An isoleucine on a helix, set among glutamates and lysines, marks the site that this antibody Fv covers on an Rrf2 family transcriptional regulator from the Patescibacteria group.

Target sequence: MFGLTKKTDYGLELMIALAKNYGQGPIALRQIAKQKKLPFKYLEQVIVPLREIGLIEAKQGRGGGYFLKKQPQEVSVAEIVEILEGPVEIGACFGCPKAMICSQKDVWTEVGDKVRETIEGKTLKDLIK

Starting design: VH: QVQLQESGPGLVKPSETLSLTCTVSGFSVSNNNWHWVRQAPGKGLEWLGVINSGEEIKYNTPFTSRLTISVDTSKNQFSLKLSSVTAADTAVYYCARGPRGAMEHWGQGTLVTVSS VL: EIVLTQSPDFQSVTPKEKVTITCRASQSIRIALHWYQQKPDQSPKLLIKHASMLQSGIPSRFSGSGSGTDFTLTINSLEAEDAATYYCQQYLDNPYTFGQGTKLEIK

Folding the sequences together gives this model.
């Protein structure tokens, strides 16, 4: 969670761009990359999982591109982070046999829960205004 | 911690309006998506509708003419009204919270019986 | 609307066995599917999001798989507490729909 990956950061910027254009037709991925000054290759990567859960659709051909399928207020920020990063978790005791890290795990689990609760309260609509 | 609690009459006469309220604590009702789901005794789950933070409402198709979902931000509540009820509307009614059907938080449910 | 058909409707199972429940969608829903568990007289509980993403706090014996039209919930090494009714739910398009449910009982 701390230090979100570039993938997630760029995925959020992609979704913001699509939300701002909601209802105005498809927008080309290269146009978004240019407008947001983002690497096109990263946008190609993040768009796949976002399409798989039905957040983004593609229109083929001339005048084609991508568009947000659901209204911005229907789309949770937590949902986007979750599909791109996996479940929110902070700190790691994975594979550690010592109890000291387990004590810290309780604190970092609580922190992670608070972060998740916060972003669960936000939608794409909140991010575009 | 988010908590949801349904309230309203447990008995409603046929042809009248079923009215329920979900009281939300630990979270503002003006954020995210709030659902109503029902379950007839011994039957499966049926999604009724959702209201989101922009007060956009979507209803399950058979309920479009009878169902009203609304929000009262001053009381941190959202509500369901189902008009012209019949015995087929007897069910446990749940309120739930989550984006696009990822309902992580549910009320306890309240049984509403439609009977003369 | 998208119809979800679960199989089987009912299954009586022995503890420690592997249990498989299927959900078939009437059209492709990609991975836009959730799984819920409902124990008698309780509210539904979200188990799995996005076909395969295990919810925090759910035992690792639960797993989900599939995409398109065919999805599977698997319980590896069934526990007595897993006796419940299981529902799949799609969220690709409105209206959101549930499968008819699969009831698991312990032999």
């Amino acid at each position: 969670m701390f230090g979100l990956t570039k993938k997630t950061d760029y995925g959020l910027e992609l979704m913001i761009a699509l939300a701002k254009n909601y209802g105005q037709g498809p927008i080309a991925l290269r146009q978004i990359a240019k407008q947001k000054k983002l690497p096109f290759k990263y946008l190609e990567q993040v768009i796949v999982p976002l399409r798989e859960i039905g957040l983004i659709e593609a229109k083929q051909g001339r005048g084609g591109g991508y568009f947000l399928k659901k209204q911005p207020q229907e789309v949770s920020v937590a949902e986007i982070v979750e599909i791109l990063e996996g479940p929110v978790e902070i700190g790691a005791c994975f594979g550690c046999p010592k109890a000291m890290i387990c004590s810290q795990k309780d604190v970092w689990t609580e922190v992670g829960d608070k972060v998740r609760e916060t972003i669960e309260g936000k939608t794409l609509k909140d991010l575009i205004k | 911690q988010v908590q949801l609690q349904e309230s309203g009459p447990g008995l409603v006469k046929p042809s009248e309006t079923l009215s329920l309220t979900c009281t939300v604590s630990g979270f503002s009702v003006s954020n995210n998506n709030w659902h109503w789901v029902r379950q007839a005794p011994g039957k499966g789950l049926e999604w009724l509708g959702v209201i989101n933070s922009g007060e956009e409402i979507k209803y399950n198709t058979p309920f479009t003419s009878r169902l009203t979902i609304s929000v009262d931000t001053s009381k941190n509540q959202f509500s369901l009204k189902l008009s012209s009820v019949t015995a087929a509307d007897t069910a446990v009614y749940y309120c739930a919270r989550g984006p696009r059907g990822a309902m992580e938080h549910w009320g306890q449910g309240t049984l509403v019986t439609v009977s003369s | 609307e998208i119809v979800l058909t679960q199989s089987p409707d009912f299954q009586s199972v022995t503890p420690k066995e592997k249990v498989t429940i299927t959900c078939r969608a009437s059209q492709s829903i990609r991975i836009a599917l959730h799984w819920y568990q409902q124990k008698p007289d309780q509210s539904p509980k979200l188990l799995i999001k996005h076909a395969s993403m295990l919810q925090s706090g759910i035992p690792s014996r639960f797993s989900g798989s599939g995409s398109g039209t065919d999805f599977t919930l698997t319980i590896n090494s069934l526990e007595a507490e897993d006796a419940a009714t299981y529902y799949c739910q799609q969220y690709l398009d409105n209206p959101y729909t549930f499968g008819q449910g699969t009831k698991l009982e312990i032999k």

Binder residues are labelled HC (heavy chain) or LC (light chain), and unlabelled residues belong to the target. Numbering runs sequentially along each chain. Every structure and every change in binding described here comes from a model's assessment of the interface, and none is measured.

In the starting design, that isoleucine, Ile53, lies against LC Ile31, LC His50 and LC Tyr91. Salt bridges join LC Arg30 to Glu57, LC Lys49 to Glu82 and LC Asp93 to Lys69. The HC covers an adjoining acidic surface, where HC Lys58 pairs with Glu74, HC Arg97 with Glu120 and HC Arg100 with Glu79.

Step 1 makes the mutation HC Ser53Tyr, and predicted affinity rises. The serine, in CDR-H2, only grazes Gln73 and Thr123. Tyrosine rests against Gly121 and Thr123 and hydrogen bonds to the backbone of Glu120, while HC Asn32 loses its own bond to that backbone. The longer side chain probably helps by spanning a gap that serine leaves open. This variant becomes the current lead.

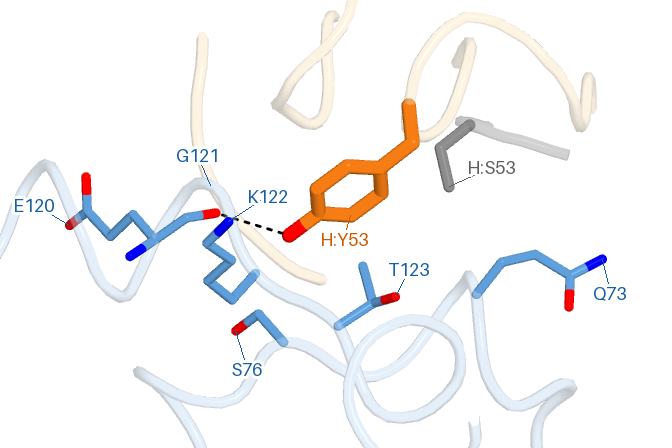
HC Ser53Tyr, with the old side chain in gray, the new one in orange, and target residues including Gln73, Glu120, Gly121 and Thr123 in blue. The close-ups each come from a single predicted structure, whose polar contacts are dashed; the text goes by what most predictions agree on, which may be fewer bonds.

Step 2 combines LC Arg30Gln with LC Leu92Gln and comes out far behind in the prediction. In the current lead, LC Arg30 of CDR-L1 pairs with Glu57, lies along Glu52 and hydrogen bonds to the Arg51 backbone, while the backbone of LC Leu92 in CDR-L3 bonds to Lys69. The variant cannot be placed reliably on the target, so its contacts are unknown. Removing the positive charge is a plausible cause, but the two mutations cannot be separated. Both are dropped.

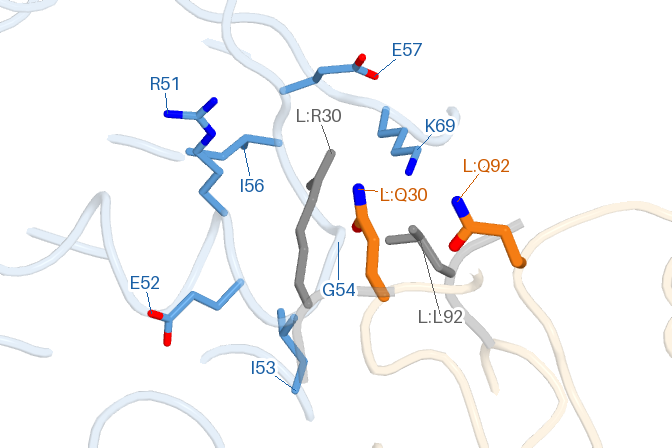
LC Arg30Gln and LC Leu92Gln, with target residues including Arg51, Glu52, Glu57 and Lys69.

In step 3, HC Asn31Lys outperforms the current lead in silico. This CDR-H1 position is at the fringe of the interface: asparagine just reaches Gly121, and lysine only brushes Glu120 and Gly121. Direct contacts do not explain the gain, though a positive charge may suit the acidic surroundings. The lysine is kept.

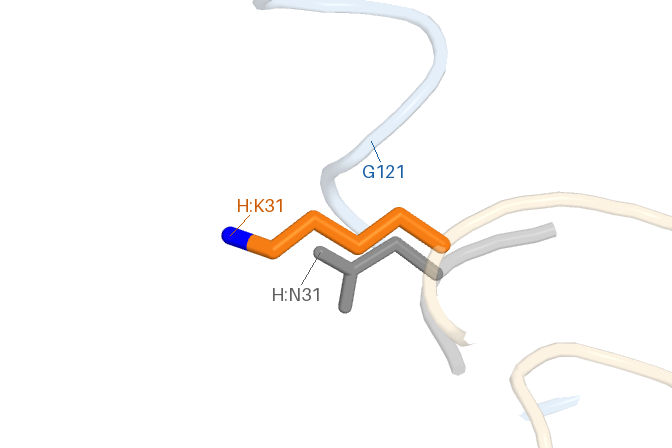
HC Asn31Lys beside target Gly121.

Step 4 introduces LC Ile31Tyr, and predicted affinity falls sharply. The CDR-L1 isoleucine nestles against Glu52 and Ile53, and its main chain hydrogen bonds to that of Glu52. With tyrosine, the model finds no dependable arrangement of the complex. The ring may be too bulky for a spot where the two backbones come so close. The isoleucine stays.

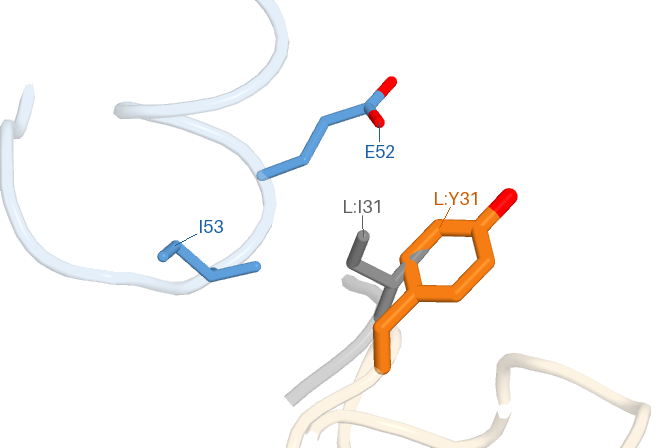
LC Ile31Tyr with target Glu52 and Ile53.

With HC Arg97Lys and LC Arg30Asn together in step 5, predicted affinity is lower. The lysine in CDR-H3 preserves the salt bridge to Glu120. LC Asn30 still touches Glu52 but has neither the Glu57 salt bridge nor the bond to the Arg51 backbone. The lost contacts point toward the LC mutation, although a cost from the HC mutation cannot be excluded. Neither is carried forward.

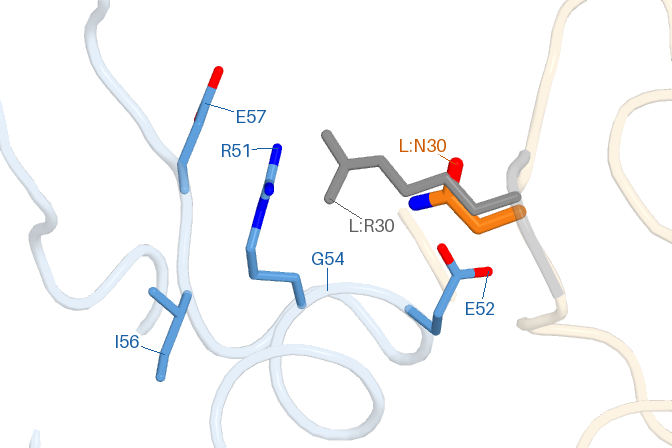
LC Arg30Asn, with target residues including Arg51, Glu52 and Glu57.

Step 6, LC Ala32Leu, underperforms in silico by a wide margin. The CDR-L1 alanine makes only faint contact with Glu52, whereas leucine presses on Ile53. Across the interface, HC Tyr53 loses its hold on the Glu120 backbone and Gly121 and meets Gln73 instead. This suggests that the added bulk shifts how the whole Fv sits. The current lead keeps alanine.

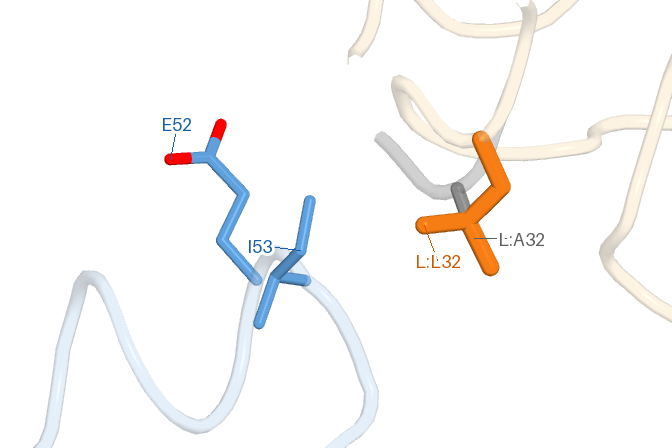
LC Ala32Leu with target Glu52 and Ile53.

Step 7 tries LC Leu92Phe, which comes out behind in the prediction. Leucine sits loosely near Ile53, Gly54, Lys69 and Lys70. Phenylalanine lies against Gly54 and makes a backbone hydrogen bond to Lys69, but LC Arg30 now comes close to the similarly charged Arg51. That repulsion might offset the closer fit, though the contacts give no firm explanation. The mutation is set aside.

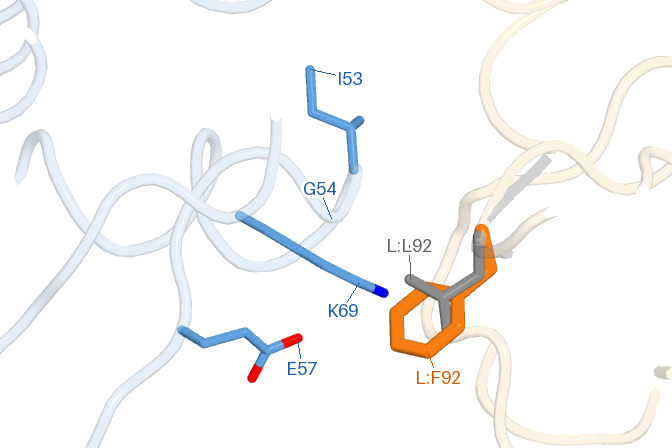
LC Leu92Phe with target Ile53, Gly54, Glu57 and Lys69.

Step 8 pairs HC Glu56Ser with LC Tyr91Asn, and predicted affinity is higher. In CDR-H2, the glutamate holds a negative charge next to Glu74, and serine replaces it with a hydrogen bond to the same residue. In CDR-L3, asparagine gives up the tyrosine's contact with Ile53 and scarcely reaches Lys70.

CDR-H3 also changes partners: HC Pro99 gains a backbone hydrogen bond to Ser76 and contact with Glu120, while HC Arg100 leaves Ile53, Leu55 and the like charge of Lys70. Relief of repulsion is a reasonable reading, but neither mutation is tested alone. Both enter the current lead.

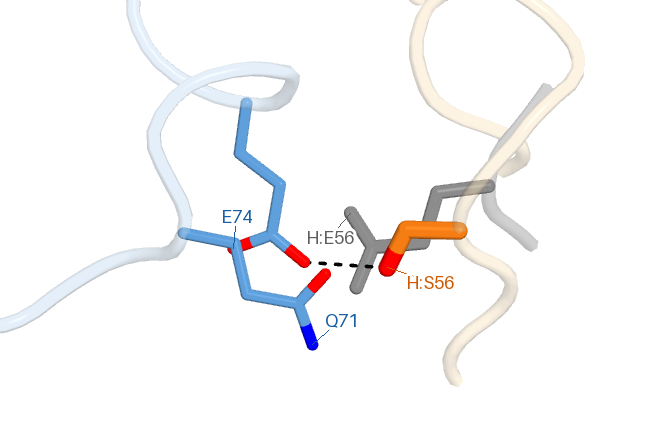
HC Glu56Ser with target Gln71 and Glu74.

In step 9, the mutation is LC Arg30Leu, and predicted affinity falls. Leucine keeps the contact with Glu52, but a hydrocarbon side chain cannot reproduce the salt bridge to Glu57 or the hydrogen bonds that arginine now makes to the backbones of Arg51 and Ile56. Because this mutation comes alone, it gives the clearest sign that the charged tip matters. Arginine is retained.

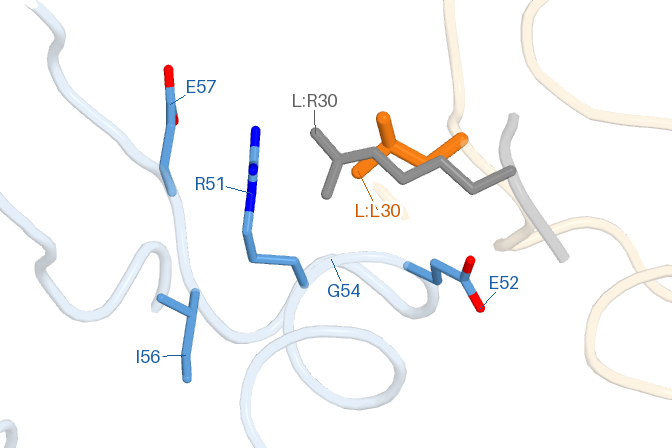
LC Arg30Leu, with target residues including Arg51, Glu52, Ile56 and Glu57.

Step 10, HC Lys31Tyr, underperforms the current lead in silico. Tyrosine settles against Gly121, which lysine only skims, and HC Asn32 regains its bond to the Glu120 backbone. However, HC Tyr53 loses contact with Gly121, as does LC Met53 with Pro87. The two tyrosines may compete for one small surface, and the missing positive charge may add to the cost. Lysine remains.

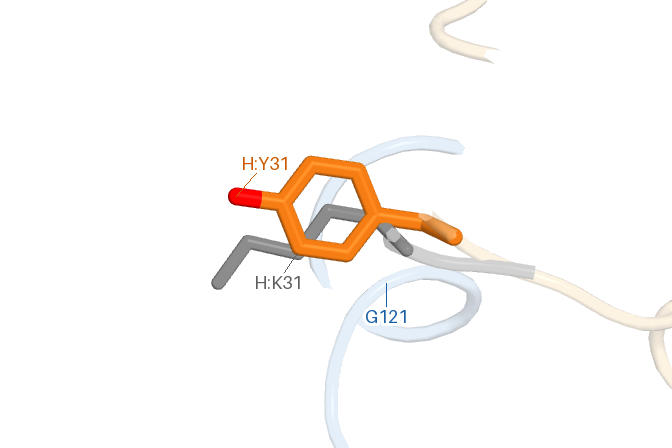
HC Lys31Tyr beside target Gly121.

Step 11 applies LC Ala32Leu to the current lead from step 8, and predicted affinity is much lower. Alanine lightly touches Glu52 and Ile53, while leucine again bears on Ile53. Once more HC Tyr53 parts from the Glu120 backbone and Gly121, and HC Asn52 also loses contact with Glu74. The same pattern in two backgrounds supports the idea that bulk here disturbs the HC contacts. The leucine is discarded.

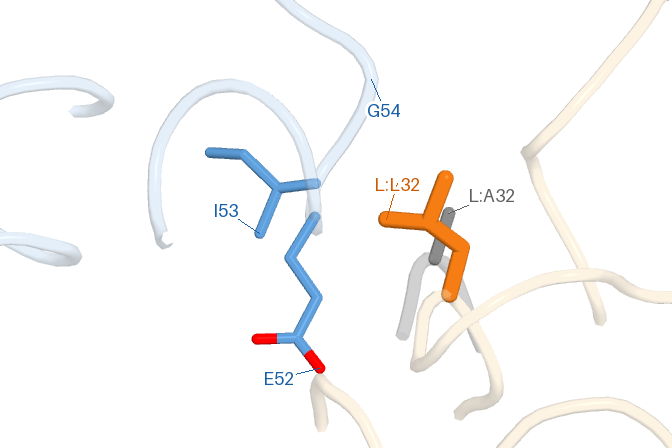
LC Ala32Leu with target Glu52, Ile53 and Gly54.

With HC Tyr53Met, step 12 comes out behind in the prediction. Methionine still reaches Thr123, but it lacks the hydrogen bond to the Glu120 backbone and the contact with Gly121. Nearby, HC Glu55 no longer lies against Gln73 and Lys125. A flexible nonpolar chain appears to replace only part of what tyrosine offers, and the current lead is unchanged.

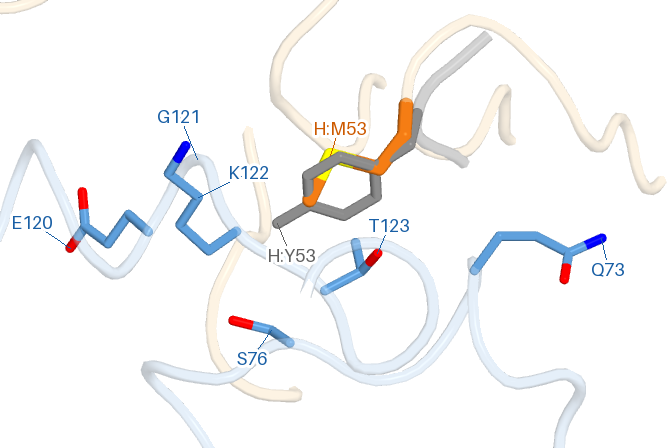
HC Tyr53Met, with target residues including Gln73, Glu120, Gly121 and Thr123.

Step 13 combines HC Tyr53Ser with HC Gly101Ala, and predicted affinity stays about level. Serine trades the tyrosine's contacts for a hydrogen bond to the Gln73 backbone. In CDR-H3, alanine has as little contact with Glu79 as glycine does. HC Ser56 lets go of Glu74, but CDR-H1 takes up the vacated surface: HC Phe27 meets Glu120, HC Lys31 meets Gly121, and HC Asn32 bonds to the Glu120 backbone. Either this compensation or the alanine could explain why serine fares better than step 1 would suggest. Neither mutation is adopted.

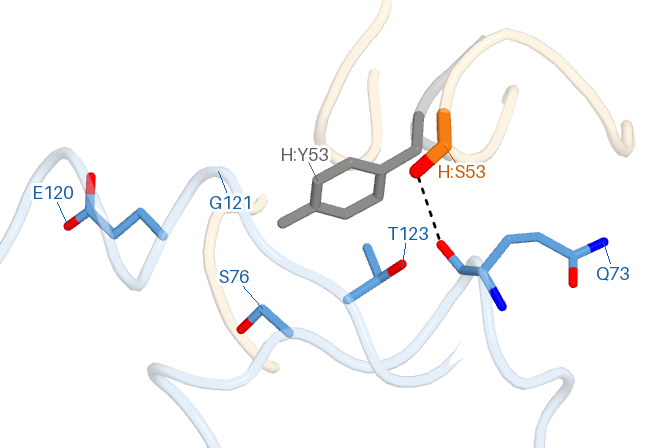
HC Tyr53Ser with target Gln73, Ser76, Glu120, Gly121 and Thr123.

In step 14, HC Ser56Tyr underperforms in silico. The ring lies against Gln71 and Glu74 but lacks the serine's hydrogen bond to Glu74. HC Glu55 loses packing against Gln73 and Lys125, HC Pro99 loses its bond to Ser76, and HC Arg100 returns to Ile53 and Leu55. Several contact changes from step 8 are thus undone, which suggests that a small polar residue fits better here. Serine stays.

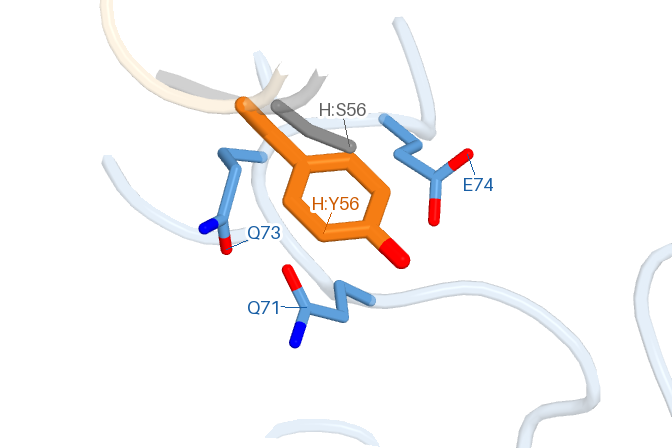
HC Ser56Tyr with target Gln71, Gln73 and Glu74.

Step 15 makes HC Pro99Leu, and predicted affinity is lower. Leucine keeps the contact with Glu120 and adds one with Ala78, but the backbone hydrogen bond to Ser76 disappears and HC Glu104 comes near the like charge of Glu82. Proline's rigid ring probably helps hold CDR-H3 in a shape that suits this surface. The proline is kept.

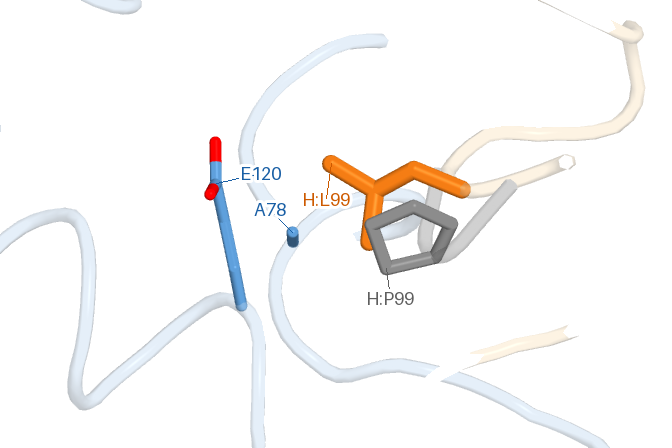
HC Pro99Leu with target Ala78 and Glu120.

The best design overall is the one from step 8, which carries HC Asn31Lys, HC Ser53Tyr, HC Glu56Ser and LC Tyr91Asn. It comes out far ahead of the starting design in the prediction, and its interface is modelled with confidence.

Final design: VH: QVQLQESGPGLVKPSETLSLTCTVSGFSVSKNNWHWVRQAPGKGLEWLGVINYGESIKYNTPFTSRLTISVDTSKNQFSLKLSSVTAADTAVYYCARGPRGAMEHWGQGTLVTVSS VL: EIVLTQSPDFQSVTPKEKVTITCRASQSIRIALHWYQQKPDQSPKLLIKHASMLQSGIPSRFSGSGSGTDFTLTINSLEAEDAATYYCQQNLDNPYTFGQGTKLEIK

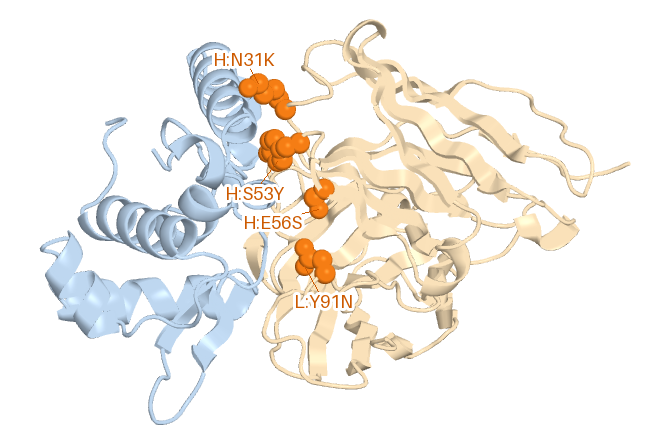
The whole final complex, with the target in pale blue, the binder in pale orange and the side chains that differ from the start as orange spheres.

Against this target, the predictions favor a binder that answers glutamates with positive charge. LC Arg30 pairs with Glu57 while bonding to nearby backbone, and every variant that replaces it falls behind. The final model also pairs HC Lys58 with Glu74, LC Lys49 with Glu82, HC Arg97 with Glu120, and HC Arg100 with both Glu82 and Glu120, though no step isolates these residues. Acidic side chains find partners in the target's lysines, LC Asp93 with Lys69 and HC Glu55 with Lys125. At HC position 31, lysine is preferred to asparagine or tyrosine despite making little contact.

Around Ile53, the predictions favor the aliphatic LC Ile31 and the small LC Ala32. On the HC side, they favor the rigid HC Pro99, a small hydrogen bond donor such as HC Ser56 beside Glu74, and HC Tyr53 reaching the Glu120 backbone, although serine there does about as well in a later background that includes HC Gly101Ala. The main things to avoid are removing the charge of LC Arg30 and adding bulk for the sake of contact. The predicted cost of bulk is large for LC Ile31Tyr and LC Ala32Leu, and smaller but clear for LC Leu92Phe, HC Lys31Tyr, HC Ser56Tyr and HC Pro99Leu.